Engineer: This site mixes greasy side chains with strand backbone that needs hydrogen-bond partners, and has charges around its edges. How does a 64-residue minibinder satisfy all three? The target is a type 11 methyltransferase from Gammaproteobacteria.

Target sequence: MISIARNKHPDVNFIHGDICEHQITDKYDFITAWDSIWHVPLNEQRNVITKIVEMLNPGGVFIFSFGGTDEQGEHTNSVMGPEVYYSTLGTHGFLQLFIELGCVIRHLEFDQYPELHTYLIVEQSSV

Starting binder: MSEEEKLVEAFEDALQEMKEEMKEEEEDGDPERFFIIMFKLKPGGISDEVINQMRNIAKKLFRQ

Backbone model:
């Protein structure tokens, strides 16, 4: 919904959307998906990542957070409220996929240690 | 304000608003899925300094 940010910055060209429904019709130079990719179904994770990389211009950057587990997995969490679905390819799985897609890994960090919250910065090859 | 400074400010404002939206969705039990923000830049790409600023902003906003 980020309508306040759009109204405040009308001369900044950015788009907010649901990646599962977004059609690849344009390319972007910076894409971010913070605390949202992990809600994608496990069997769609590779497709979503591939779609995002295809939306990057050469030299474009993708920054996102994920669950930094050793292996891929999925679970639901309902301890304090409604059931929420999570999934991840795991740290190795995401790294391997980005390398297969021709991206350069620029940064990887467990940014909330000791929790497994992790983020990656990747760059689309310059061609 | 330079174009890069405008971009960093817009990124921070958008992330802050998205963080509050995601918190409200968890409390209501109806989270919207797969939020993504995509930016177009003028030719010349995004500088390493801007990338570092953006990662530091994200880390600060989403630390517990």
């Amino acid at each position: 919904m980020i309508s306040i940010a759009r109204n405040k910055h009308p001369d900044v060209n950015f788009i907010h959307g649901d990646i599962c429904e977004h059609q690849i019709t344009d390319k972007y130079d910076f894409i971010t998906a913070w605390d949202s990719i992990w809600h994608v179904p496990l069997n769609e994770q590779r497709n979503v990542i591939t779609k995002i990389v295809e939306m990057l211009n050469p030299g474009g950057v993708f920054i996102f957070s994920f669950g930094g587990t050793d292996e891929q997995g999925e679970h639901t969490n309902s301890v304090m409220g409604p059931e929420v679905y999570y999934s991840t390819l795991g740290t190795h799985g995401f790294l391997q996929l980005f390398i297969e897609l021709g991206c350069v890994i620029r940064h990887l960090e467990f940014d909330q240690y000791p929790e497994l919250h992790t983020y990656l910065i990747v760059e689309q090859s310059s061609v | 304000m330079s174009e890069e400074e405008k971009l960093v400010e817009a990124f921070e404002d958008a992330l802050q608003e998205m963080k509050e939206e995601m918190k409200e969705e968890e409390e209501d039990g109806d989270p919207e899925r797969f939020f993504i923000i995509m930016f177009k830049l003028k030719p010349g790409g995004i500088s390493d300094e801007v990338i570092n600023q953006m990662r530091n902003i994200a880390k600060k906003l989403f630390r517990q």

Analyst: The binder pairs a strand with the target's backbone and lays a helix on either side. All structures and binding effects here are computed estimates, untested by experiment.

Engineer: What does A14R do in the binder's first helix?

Analyst: Predicted affinity falls. The alanine only grazes target I2 and A5, and with arginine the complex cannot be modelled confidently. A long, charged side chain may lack room here.

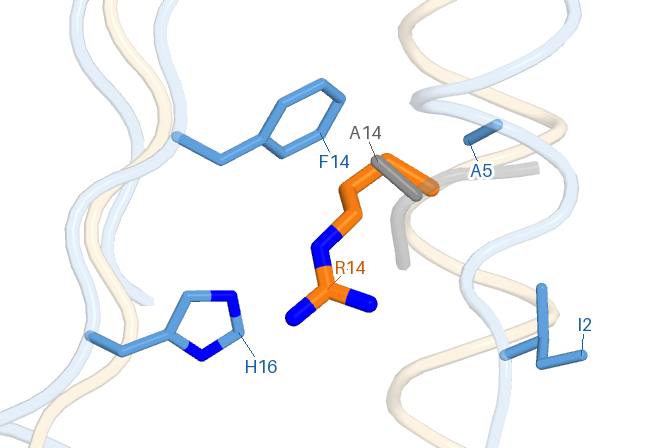
A14R near target I2, A5 and F14, with the old side chain gray, the new one orange and target residues blue. Only one of the repeated predictions is pictured each time, with dashes for its possible hydrogen bonds; the discussion ignores those that don't recur across predictions.

Engineer: And F34L+K40E+I51A?

Analyst: That design underperforms in silico, with no reliable binding arrangement. Originally, loop residue F34 packs against target H39 and V40, K40 pairs with target D26, and I51 touches target V61 and I121. Smaller hydrophobes or the reversed charge could be responsible.

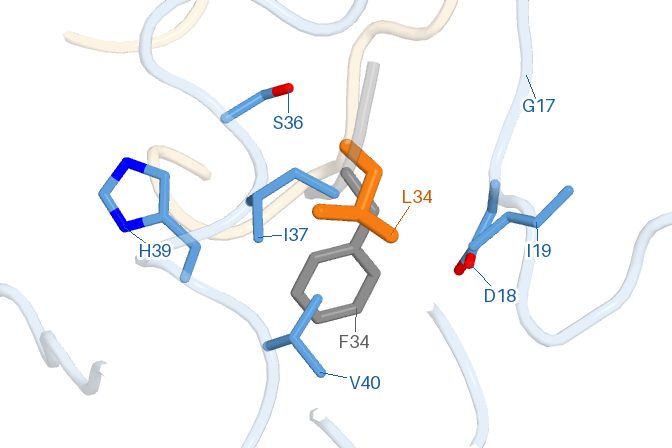
F34L near target I19, H39 and V40.

Engineer: What about F35Y, on the strand?

Analyst: Predicted affinity rises sharply, making this the best design so far. Tyrosine keeps the backbone hydrogen bond to target S36 but loses the packing on target H16, while binder D30 gains a bond to target Y85. The added hydroxyl has no evident partner, so the gain may be indirect.

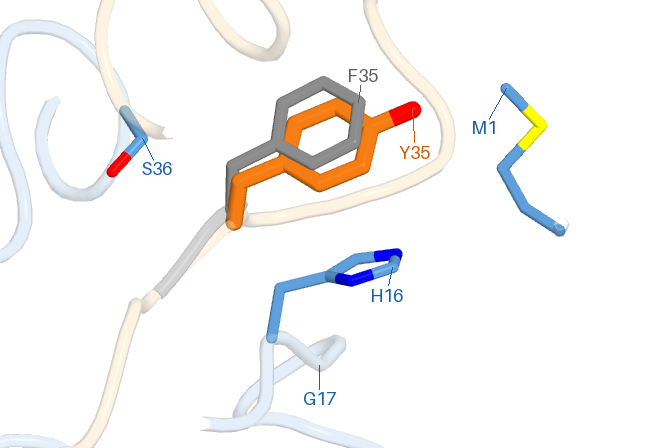
F35Y near target H16 and S36.

Engineer: With Y35 in place, how does L15Q+I36L+I37L fare?

Analyst: It is predicted to be harmful. Position 15 hardly reaches the target either way. Both strand leucines keep their backbone bonds, but L36 trades target A33 for I31 and I52, and L37 shifts its packing from target T32 to H16. No single mutation can be blamed.

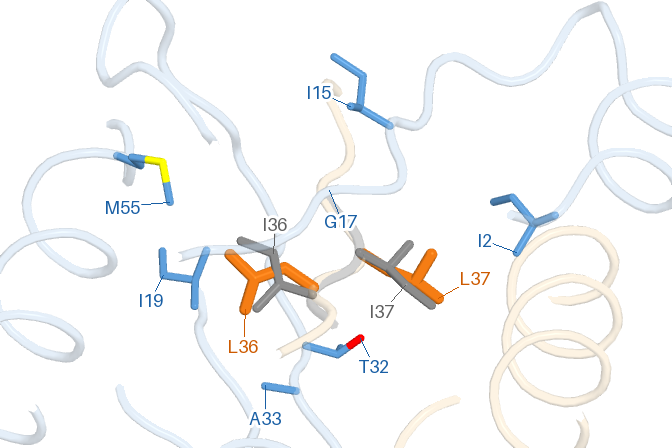
I36L and I37L near target I19, T32 and A33.

Engineer: How about Y35F+I36L+F39M, all on the strand?

Analyst: Predicted affinity is much lower. F35 regains target H16, L36 switches its backbone partner from target G17 to I15, and M39 loses phenylalanine's contact with target F14. Undoing the favorable tyrosine plausibly contributes.

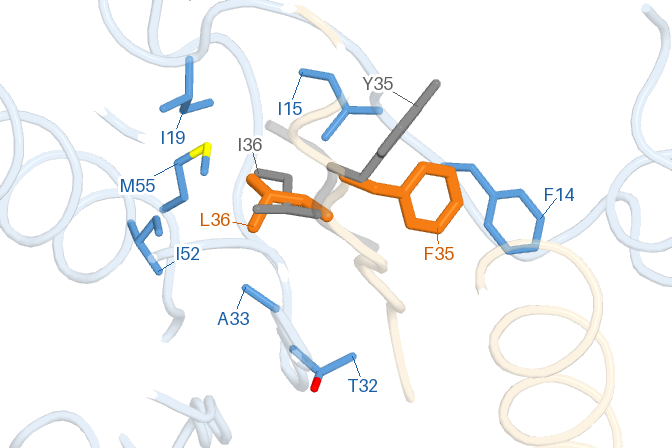
I36L and Y35F near target I15, I19 and I52.

Engineer: And I36L alone?

Analyst: It underperforms the best design so far in silico. Leucine retains target G17, I19 and A33 and adds I52, but binder M22 and P31 lose their packing on target S36 and H39. Reaching further may unsettle the neighbors in this background.

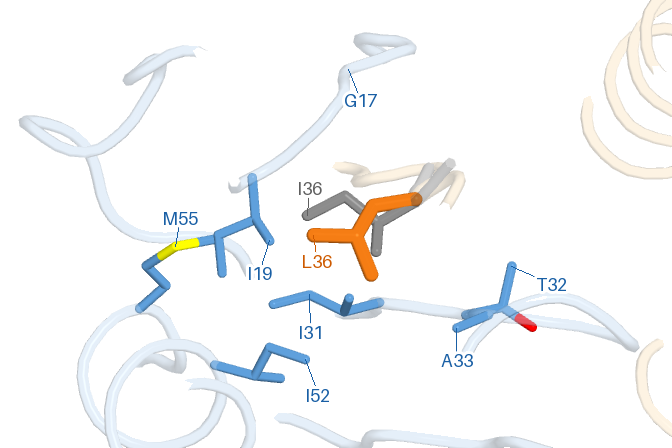
I36L near target I19, A33 and I52.

Engineer: What happens with E21K+Y35W+I51V?

Analyst: Predicted affinity falls. In the helices, K21 largely lets go of target M1, while V51 adds target R106. Tryptophan spreads over target H16, A33, W34 and S36, yet that broader contact does not make the combination better.

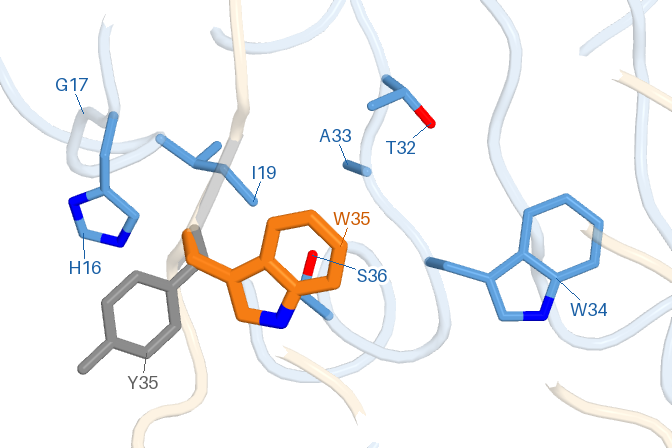
Y35W near target H16, W34 and S36.

Engineer: What does F39M do by itself?

Analyst: It is predicted to be very damaging. Phenylalanine lies against target V12, F14 and F30. Methionine keeps the backbone bonds to target D29 and F30 but loses F14, suggesting that this strand arrangement depends on the ring to fill that aromatic patch.

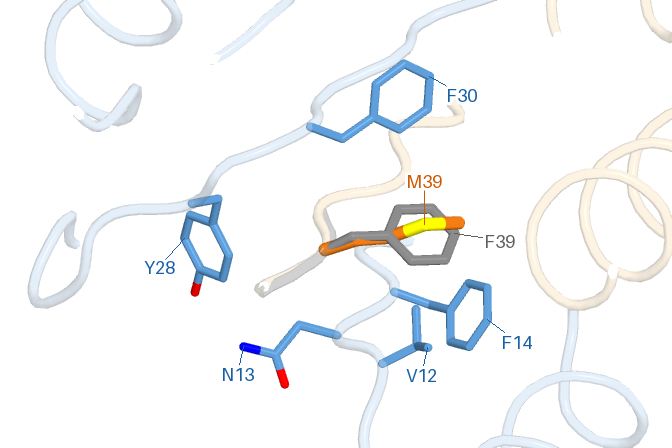
F39M near target V12, F14 and F30.

Engineer: How does I37E+I46L+M54F compare?

Analyst: It outperforms in silico and becomes the best design so far. E37 hydrogen-bonds to target H16, and loop residue L46 still touches target F30 and V61. In the second helix, F54 extends beyond target F30 to T32 and I63. Either the polar bond or the wider packing could help.

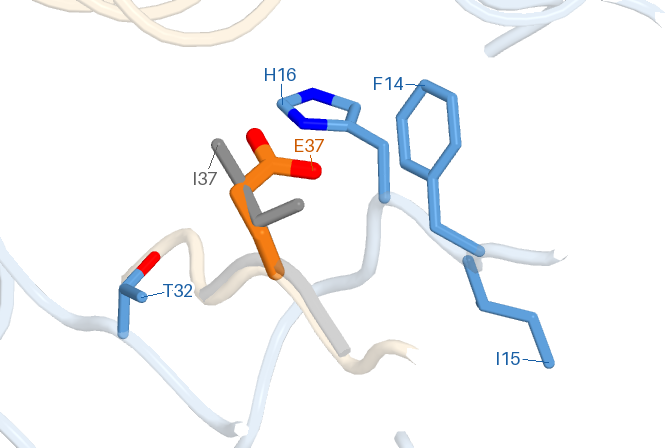
I37E near target H16 and T32.

Engineer: From that design, what about Y35S?

Analyst: Predicted affinity is lower. Serine preserves the backbone bond to target S36 but drops the packing on target H16, which tyrosine makes in this background. A hydroxyl without the ring appears insufficient.

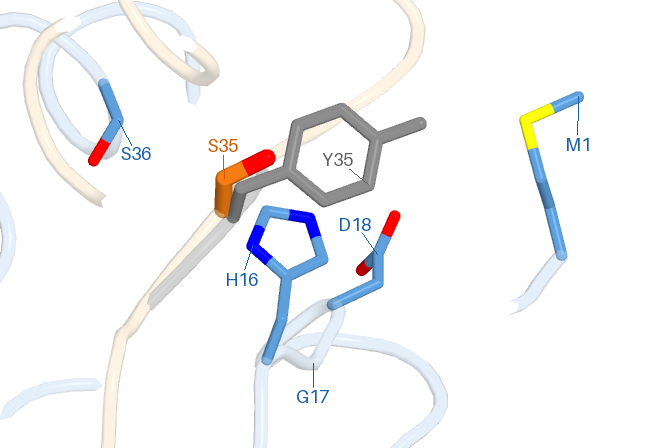
Y35S near target H16 and S36.

Engineer: And E9R+E21M+F39Y?

Analyst: Predicted affinity falls steeply. Position 9 only brushes target H9, before and after. M21 cannot keep glutamate's hydrogen bond to target H16, and Y39 holds target F14 and F30 but loses V12. A hydroxyl may suit that greasy patch poorly, though its effect is not isolated.

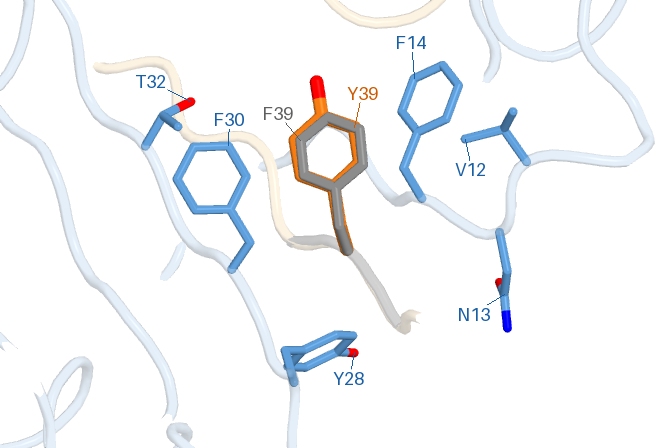
F39Y near target V12, F14 and F30.

Engineer: What comes of M38L+F39M+F54M?

Analyst: It underperforms badly in silico, leaving no trustworthy model of the complex. Beforehand, M38 nestles among target I15, Y28, I31 and M55, while F39 and F54 both touch target F30. Removing both rings together may leave that surface poorly covered.

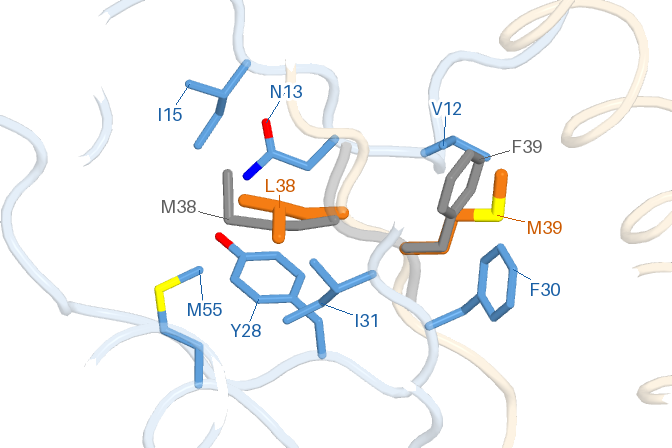
M38L and F39M near target Y28, F30 and I31.

Engineer: What about E37F+L41V+K59R?

Analyst: The set is predicted to be harmful. F37 gives up the bond to target H16 and packs on target I2, F14 and T32. V41 maintains the contacts with target D29. R59 keeps the salt bridge to target E109 but leaves target W34 and Y119. The cost could lie in several places.

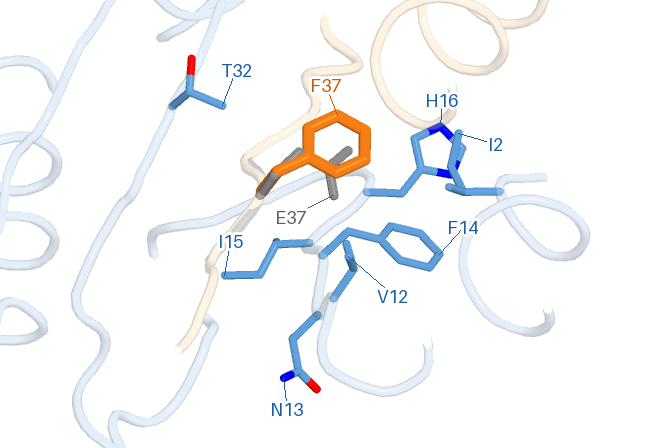
E37F near target I2, F14 and T32.

Engineer: And E37L?

Analyst: Predicted affinity is higher, so L37 joins the best design so far. Leucine packs on both target H16 and T32, and binder R55 gains a salt bridge to target E109. Glutamate's hydrogen bond is evidently dispensable, and a moderate hydrophobe may fit better here.

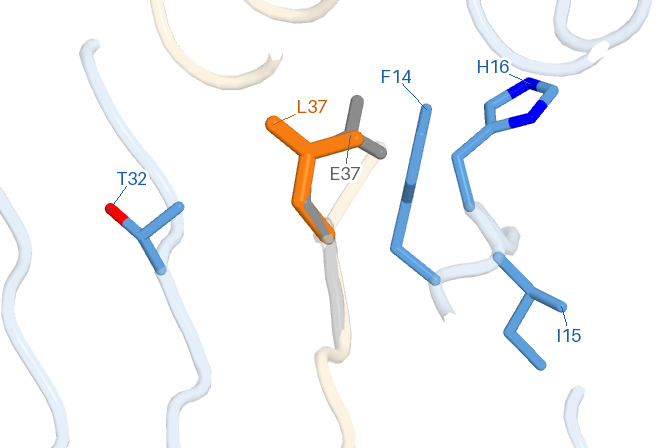
E37L near target H16 and T32.

Engineer: What does F62S do, at the end of the second helix?

Analyst: It is predicted to be highly damaging. Phenylalanine rests on target W34 and D35. Serine still touches W34 and hydrogen-bonds to it and to target Q112, but those bonds apparently cannot replace a broad aromatic face.

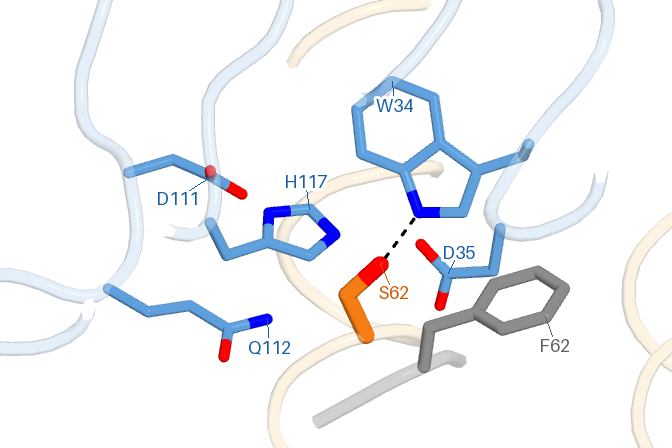
F62S near target W34, D35 and Q112.

Engineer: And R55N, in the same helix?

Analyst: Predicted affinity falls. Asparagine keeps target Y119 but loses arginine's hydrogen bond to target H107 and its salt bridge to target E109. Both reach and positive charge probably matter.

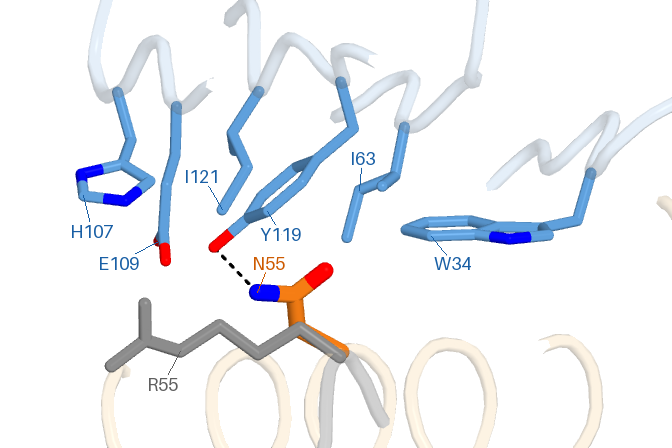
R55N near target H107, E109 and Y119.

Engineer: How does I36L+M38L+F39M fare?

Analyst: It is predicted to be advantageous and is carried forward. The backbone partner of position 36 moves from target G17 to I15, and that of position 38 from target I15 to N13. L36 adds packing on target A33 and I52, while M39 again loses target F14, which binder L37 now touches. I36L and F39M each underperform alone in an earlier background, so the shifted pairing may let these side chains fit together.

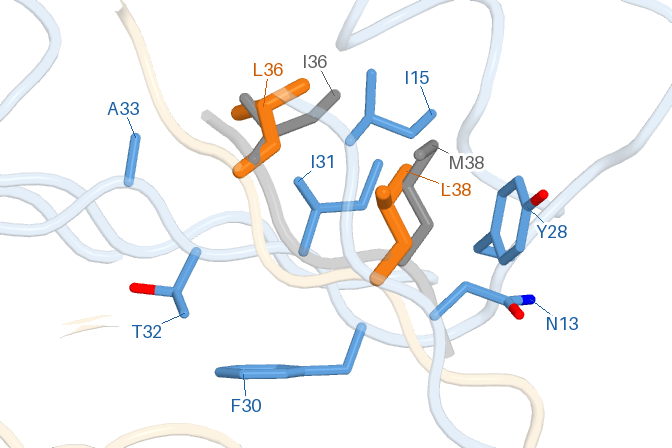
M38L and I36L near target N13, I15 and I31.

Engineer: Which design is best overall?

Analyst: That last one, with a confidently modelled interface and much higher predicted affinity than the start. It carries F35Y+I36L+I37L+M38L+F39M+I46L+M54F.

Final binder: MSEEEKLVEAFEDALQEMKEEMKEEEEDGDPERFYLLLMKLKPGGLSDEVINQFRNIAKKLFRQ

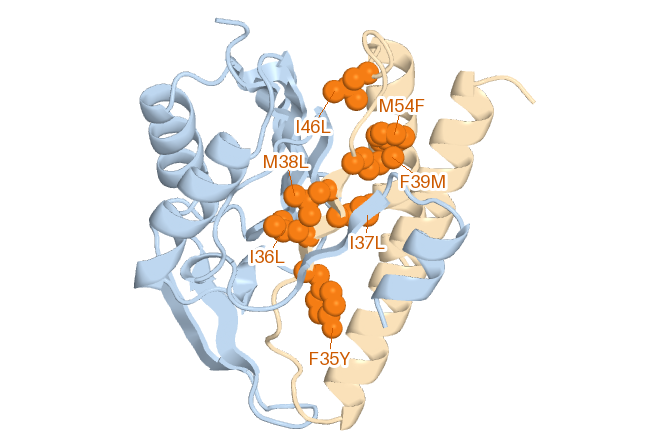
The final complex, with the target pale blue, the binder pale orange and side chains that differ from the start as orange spheres.

Engineer: So what does this target want from a binder?

Analyst: The predictions favor a hydrophobic strand at binder positions 36 to 39, hydrogen-bonded to the target's backbone on both sides. Leucines at 36 and 38 face target I19, I31, I52 and M55, leucine suits 37, and tyrosine is the preferred residue at 35. Position 39 favors phenylalanine, with methionine succeeding only alongside both L36 and L38.

Around the strand, they favor F62 against target W34 and a long, positive R55 near target E109 and Y119. The best design also has F34 against target I19 and V40, K40 paired with target D26, and L46 and F54 on target F30, though none is tested alone.

They argue against arginine at 14, serine at 35 or 62, asparagine at 55, and judging a strand mutation without its neighbors.